Student: The target is a bacterial cytokinin riboside 5'-monophosphate phosphoribohydrolase: MRIAVFLGSSAGTEAHRAATIAVAEGLVDAGHSLVYGGARVGLMGLLADTALAAGGEVHGVIPQHLVDREVAHDGLSALDVVGSMHERKARMAELADAFVALPGGAGTLEELFEIYTWSMLGLHAKPIALWDPDDYWTPLEEQLDRAVADGYLGTGPRAALTRLSDVPSLLAWCDRA

The starting design is a 64-residue minibinder: SSRYEMYEELYEVLEAMAERLWAELEDPDSDLSEEERQEKIDMIAFLEAMMAVLEQLMAEEAAQ

Where do they meet?

Tutor: Two binder helices lie across a mostly helical site. There the target offers nonpolar side chains such as Leu109, Phe113 and Leu121, alongside polar ones such as Glu142, Gln143 and Arg146. Every structure and outcome we discuss is computed, and none is measured.

Student: Each round is compared with the working design, the best so far. Could tryptophan in place of Ala49 cost the binder some grip?

Tutor: Yes, the predicted grip loosens greatly. Ala49, on the second helix, rests against target Tyr152. With tryptophan there is no reliable pose, perhaps because its rings cannot fit.

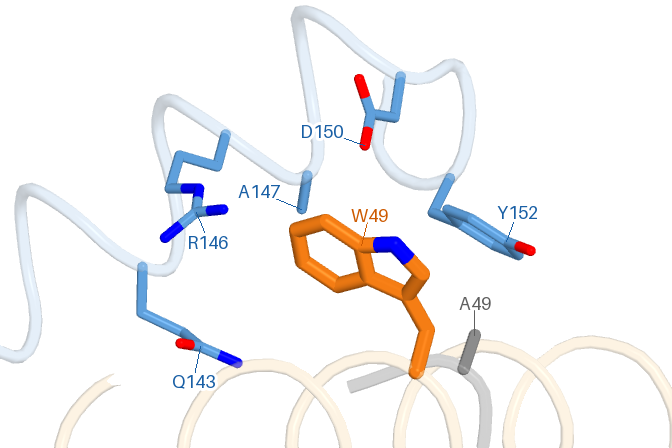
Tryptophan (orange) in place of Ala49 (gray), with target residues including Ala147 and Tyr152 in blue. These views use one predicted model apiece and draw its polar contacts as dashes; some don't hold up in repeat predictions, and the text doesn't count them.

Student: What does threonine in place of Asp42 do to binding strength?

Tutor: Predicted strength is about the same, so Asp42 stays. Either side chain touches target Leu121, and a new contact between binder Phe46 and target Phe113 brings no evident benefit.

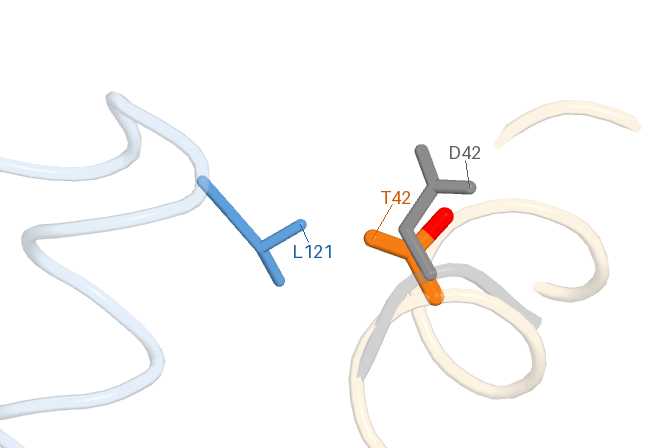
Threonine in place of Asp42, with target Leu121.

Student: With arginine in place of Glu60, would the complex be more or less stable?

Tutor: Much less stable, as modelled. Glu60, late in the second helix, forms a salt bridge with target Arg146. Reversing its charge probably turns attraction into repulsion, and no dependable pose emerges.

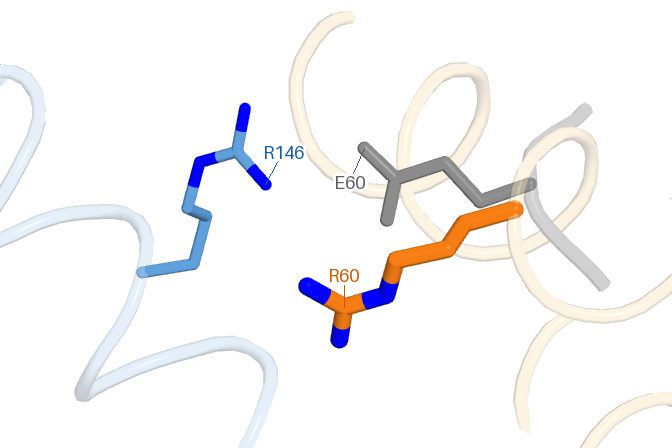
Arginine in place of Glu60, with target Arg146.

Student: Does the variant with glutamate in place of Met6 lose affinity?

Tutor: Yes, much of its predicted affinity. Met6, on the first helix, nestles against target Tyr136, Trp137 and Pro139. The variant cannot be placed confidently, plausibly because burying a charge there is costly.

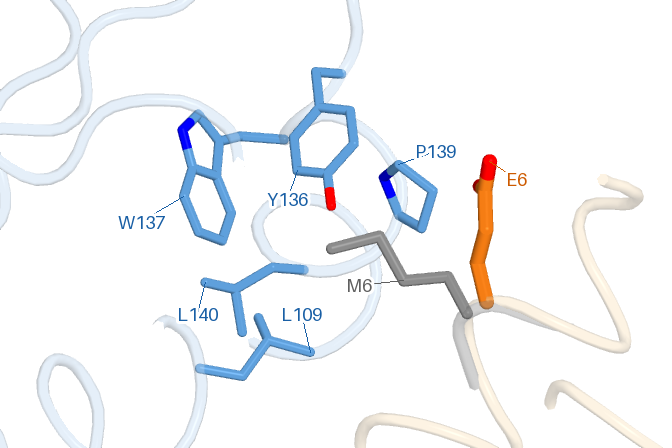
Glutamate in place of Met6, with target Tyr136, Trp137 and Pro139.

Student: Could methionine in place of Glu9 loosen the grip?

Tutor: No, the predicted grip tightens. Glu9 touches target Ala106 and Leu109 and hydrogen-bonds to the Ala106 backbone. Methionine gives up that bond but keeps the packing and reaches target Gly105, suggesting that this surface suits a flexible nonpolar chain. Met9 joins the working design.

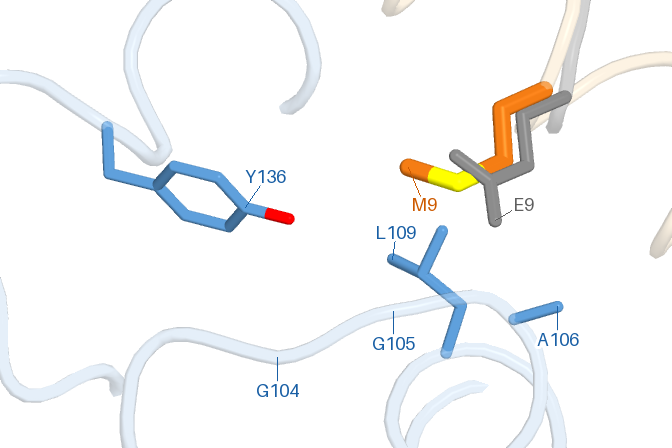
Methionine in place of Glu9, with target Gly105, Ala106 and Leu109.

Student: What is the impact of tyrosine in place of Met9 together with leucine in place of Val53?

Tutor: Computed binding strength falls sharply. Met9 lies along the patch just described, and Val53 meets target Arg146, Ala147 and Tyr152. Either larger replacement might crowd the interface, but there is no trustworthy pose, and neither can be blamed alone.

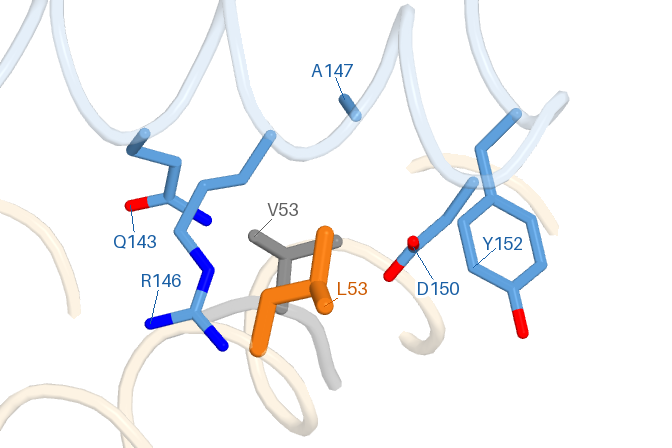
Leucine in place of Val53, with target Arg146, Ala147 and Tyr152.

Student: Would serine in place of Met6 make the complex more or less stable?

Tutor: Less stable, by prediction. Serine still touches target Pro139 but loses Tyr136, and binder Met9 loses target Gly105. Together with the glutamate result, this suggests that position 6 needs nonpolar reach.

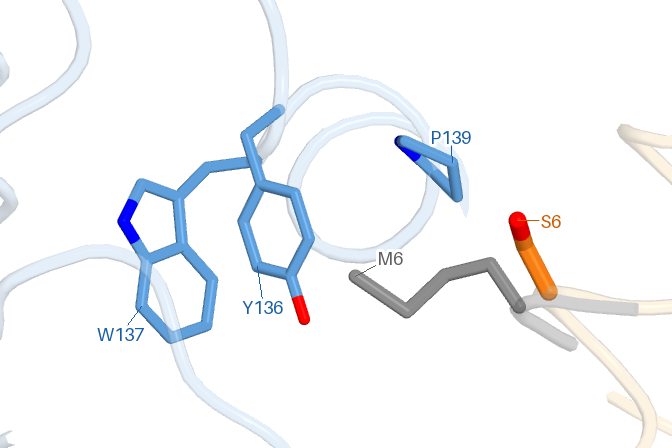
Serine in place of Met6, with target Tyr136, Trp137 and Pro139.

Student: Is affinity lost with glutamine in place of Met17 and phenylalanine in place of Leu47?

Tutor: Yes, predicted affinity drops. Met17 spans target Glu110, Phe113 and Glu114, whereas glutamine keeps only Glu110, hydrogen-bonding to its backbone. Phe47 settles against target Thr117, which leucine only grazes. Uncovering Phe113 may be the cost, but this round does not separate the substitutions.

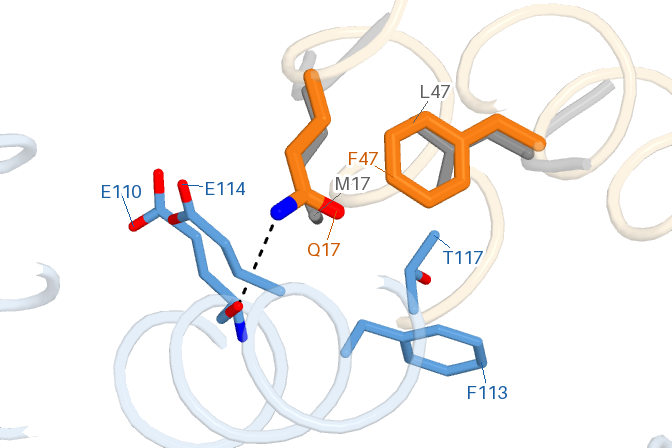
Glutamine in place of Met17 and phenylalanine in place of Leu47, with target Glu110, Phe113, Glu114 and Thr117.

Student: Could tyrosine in place of Val13 cost some grip?

Tutor: Yes, the modelled grip is far looser. Val13 sits against target Ala106, Leu109 and Glu110. Tyrosine yields no convincing pose, probably because its ring needs too much room.

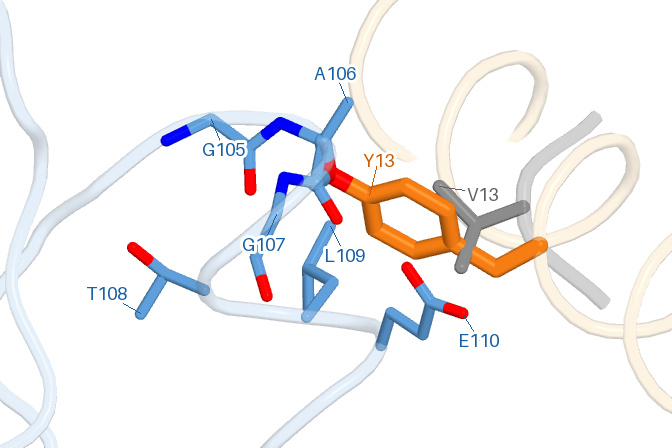
Tyrosine in place of Val13, with target Ala106, Leu109 and Glu110.

Student: How does serine in place of Leu54 affect binding strength?

Tutor: Predicted strength increases. Leucine merely leans on target Gln143, while serine hydrogen-bonds to it, and binder Leu10 now touches it too. A small polar partner seems to suit that amide. Ser54 is carried forward.

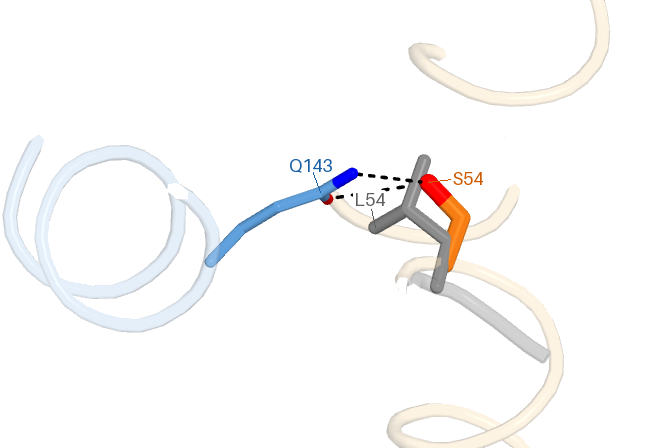
Serine in place of Leu54, with target Gln143.

Student: With methionine in place of Ser1, is the complex more or less stable?

Tutor: About equally stable in the prediction, so Ser1 stays. This terminal loop residue has no lasting target contact, and methionine only brushes target Tyr136, presumably burying little surface.

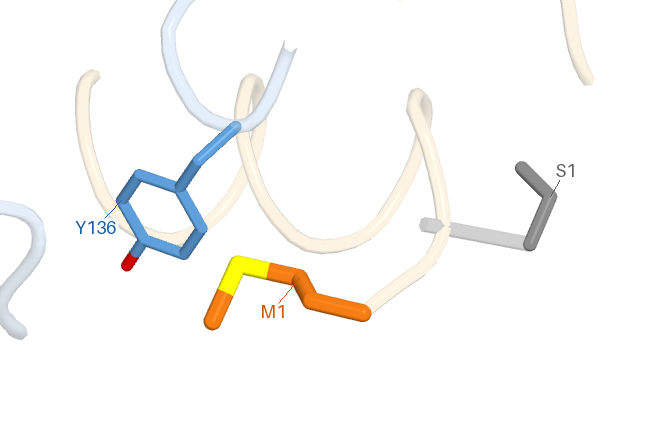
Methionine in place of Ser1, with target Tyr136 and the old binder laid onto the new pose.

Student: Does the binder lose affinity with glutamate in place of Gln56?

Tutor: No, predicted affinity is preserved. Gln56 skims target Arg146 and Asp150. Glutamate forms a salt bridge with the arginine but sits near the negative aspartate, so the effects may cancel. Gln56 stays.

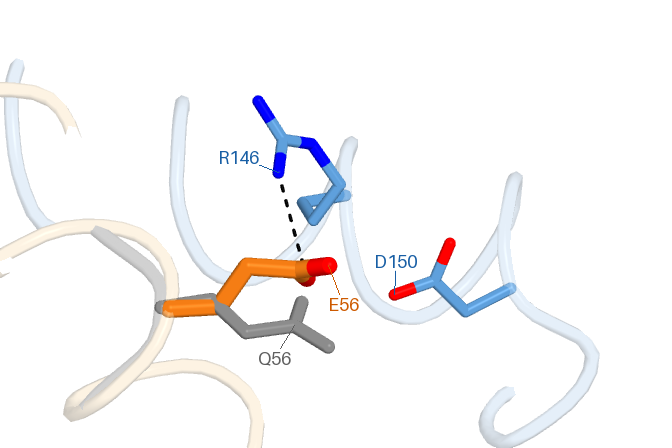
Glutamate in place of Gln56, with target Arg146 and Asp150.

Student: Could lysine in place of Arg3 weaken the grip?

Tutor: No, the expected grip stays much as before. Both touch target Pro139 and form a salt bridge with Glu142, so either positive side chain seems to serve. The working design keeps Arg3.

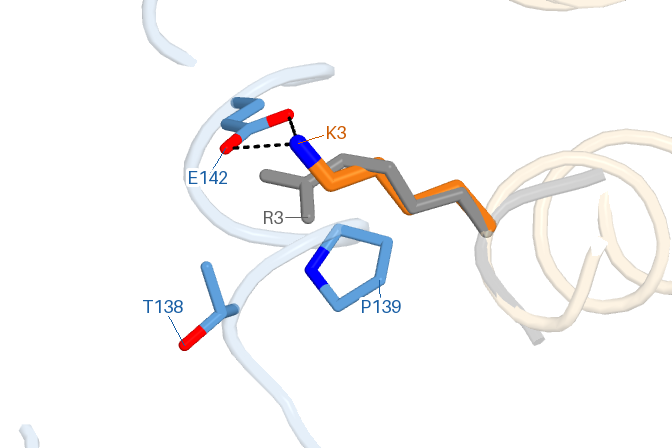
Lysine in place of Arg3, with target Pro139 and Glu142.

Student: What is the impact of tryptophan in place of Leu10?

Tutor: Predicted binding strength decreases greatly. Leu10 contacts target Phe113 and Gln143. Tryptophan keeps Phe113 and trades Gln143 for Leu109 and Leu140, while binder Met6 loses target Trp137. Its bulk may disturb nearby packing, though the contacts hardly explain so large a drop.

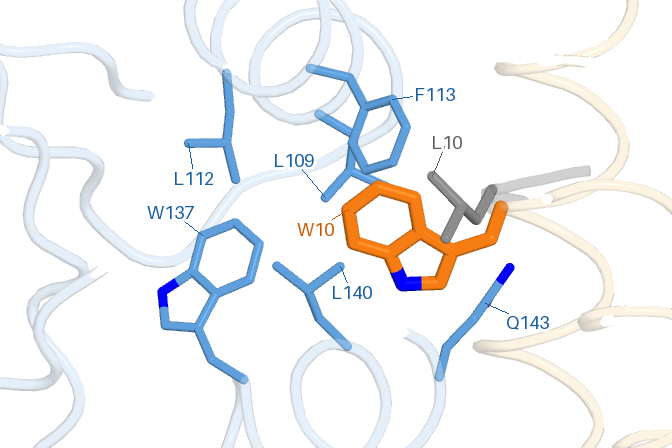
Tryptophan in place of Leu10, with target Leu109, Phe113 and Leu140.

Student: Would lysine in place of Met50 raise or lower stability?

Tutor: Modelled stability is far lower. Met50 lies against target Phe113 and Ala147, with a backbone hydrogen bond to Gln143. Lysine loses Phe113, though it adds packing with target Gln143 and Leu153 and a hydrogen bond to the Tyr152 backbone. Those gains probably cannot pay for burying a charge.

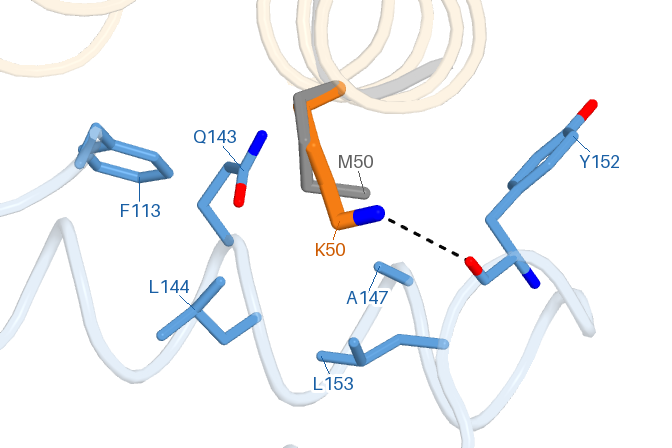
Lysine in place of Met50, with target Phe113, Gln143, Tyr152 and Leu153.

Student: Does the variant with alanine in place of Val13 lose affinity?

Tutor: Yes, computed affinity falls. Alanine scarcely reaches target Ala106, Leu109 and Glu110, which valine covers. Since tyrosine also fares badly, this spot appears to need an intermediate size.

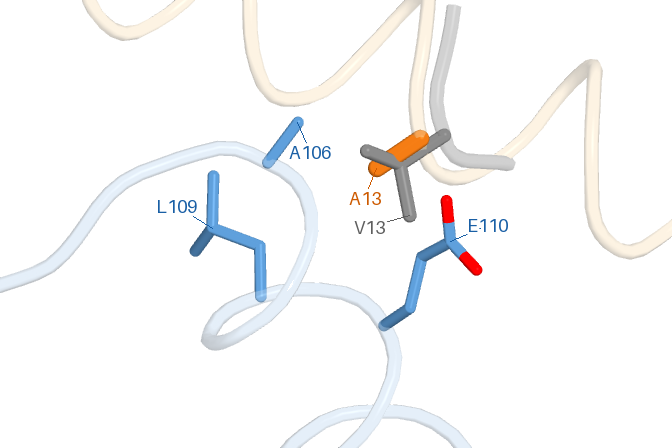
Alanine in place of Val13, with target Ala106, Leu109 and Glu110.

Student: Could phenylalanine in place of Leu14, plus threonine in place of Asp42, cost some grip?

Tutor: No, the predicted grip tightens, and both are kept. Position 14 still meets target Phe113, and position 42 target Leu121. Binder Leu10 shifts from target Phe113 to Leu140, and binder Met50 loses target Ala147. Threonine alone makes little difference in the earlier round, so aromatic packing by Phe14 is the likelier cause, though it is not tested alone.

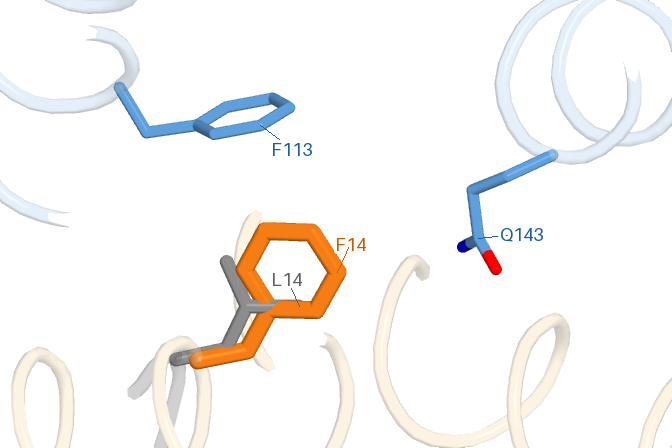
Phenylalanine in place of Leu14, with target Phe113 and Gln143.

Student: How do asparagine in place of Glu39 and isoleucine in place of Val53 affect binding?

Tutor: Predicted strength is essentially unaffected, and neither is kept. Asparagine, like glutamate, touches target Leu121. Isoleucine retains target Gln143, Arg146 and Ala147 but loses Tyr152, and binder Leu10 loses target Gln143. These shifts may be minor or offset each other.

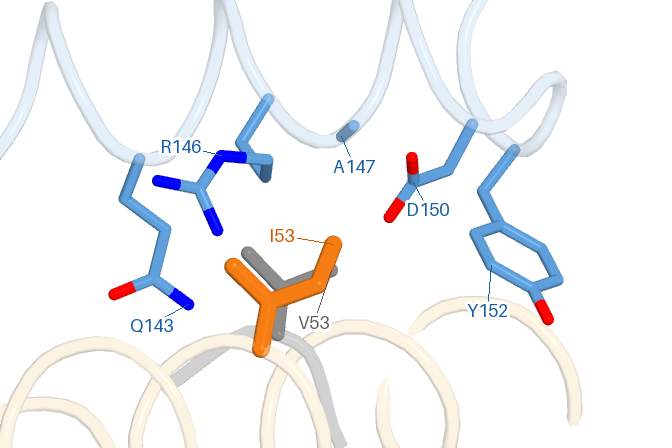
Isoleucine in place of Val53, with target Gln143, Arg146, Ala147 and Tyr152.

Student: Which design is best overall?

Tutor: The one carrying Met9, Phe14, Thr42 and Ser54: SSRYEMYEMLYEVFEAMAERLWAELEDPDSDLSEEERQEKITMIAFLEAMMAVSEQLMAEEAAQ

It is predicted to bind far better than the starting design, with a confidently modelled interface.

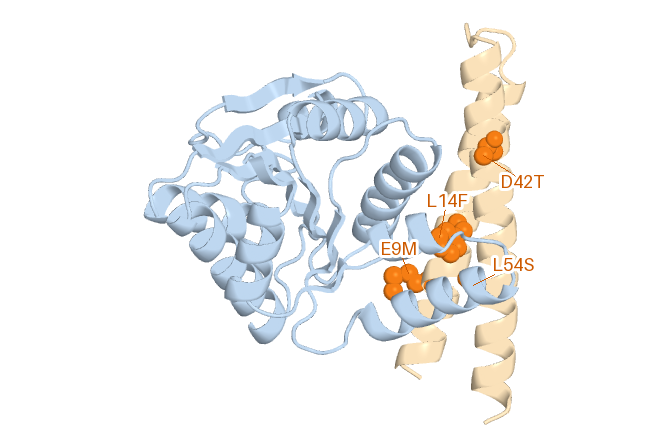
The final complex, with the target pale blue, the binder pale orange and side chains that differ from the start as orange spheres.

Student: So what does this target want from a binder?

Tutor: On the binder's first helix, the predictions favor a fitted nonpolar stripe: long, flexible Met6 and Met9, moderately sized Leu10 and Val13 against target Leu109, and probably aromatic Phe14 and nonpolar Met17 over target Phe113. On the second helix, they favor a small residue at 49, an uncharged one such as methionine at 50, and a small hydrogen-bonding partner for target Gln143 at 54. Binder Met43 and Phe46 also pack around target Thr117, though neither is varied.

At the edges, they favor a negative charge at 60 facing target Arg146, and accept arginine or lysine at 3 facing target Glu142. They disfavor large rings at 10, 13 and 49, shrinking 6 or 13, glutamate at 6, lysine at 50, and reversing the charge at 60.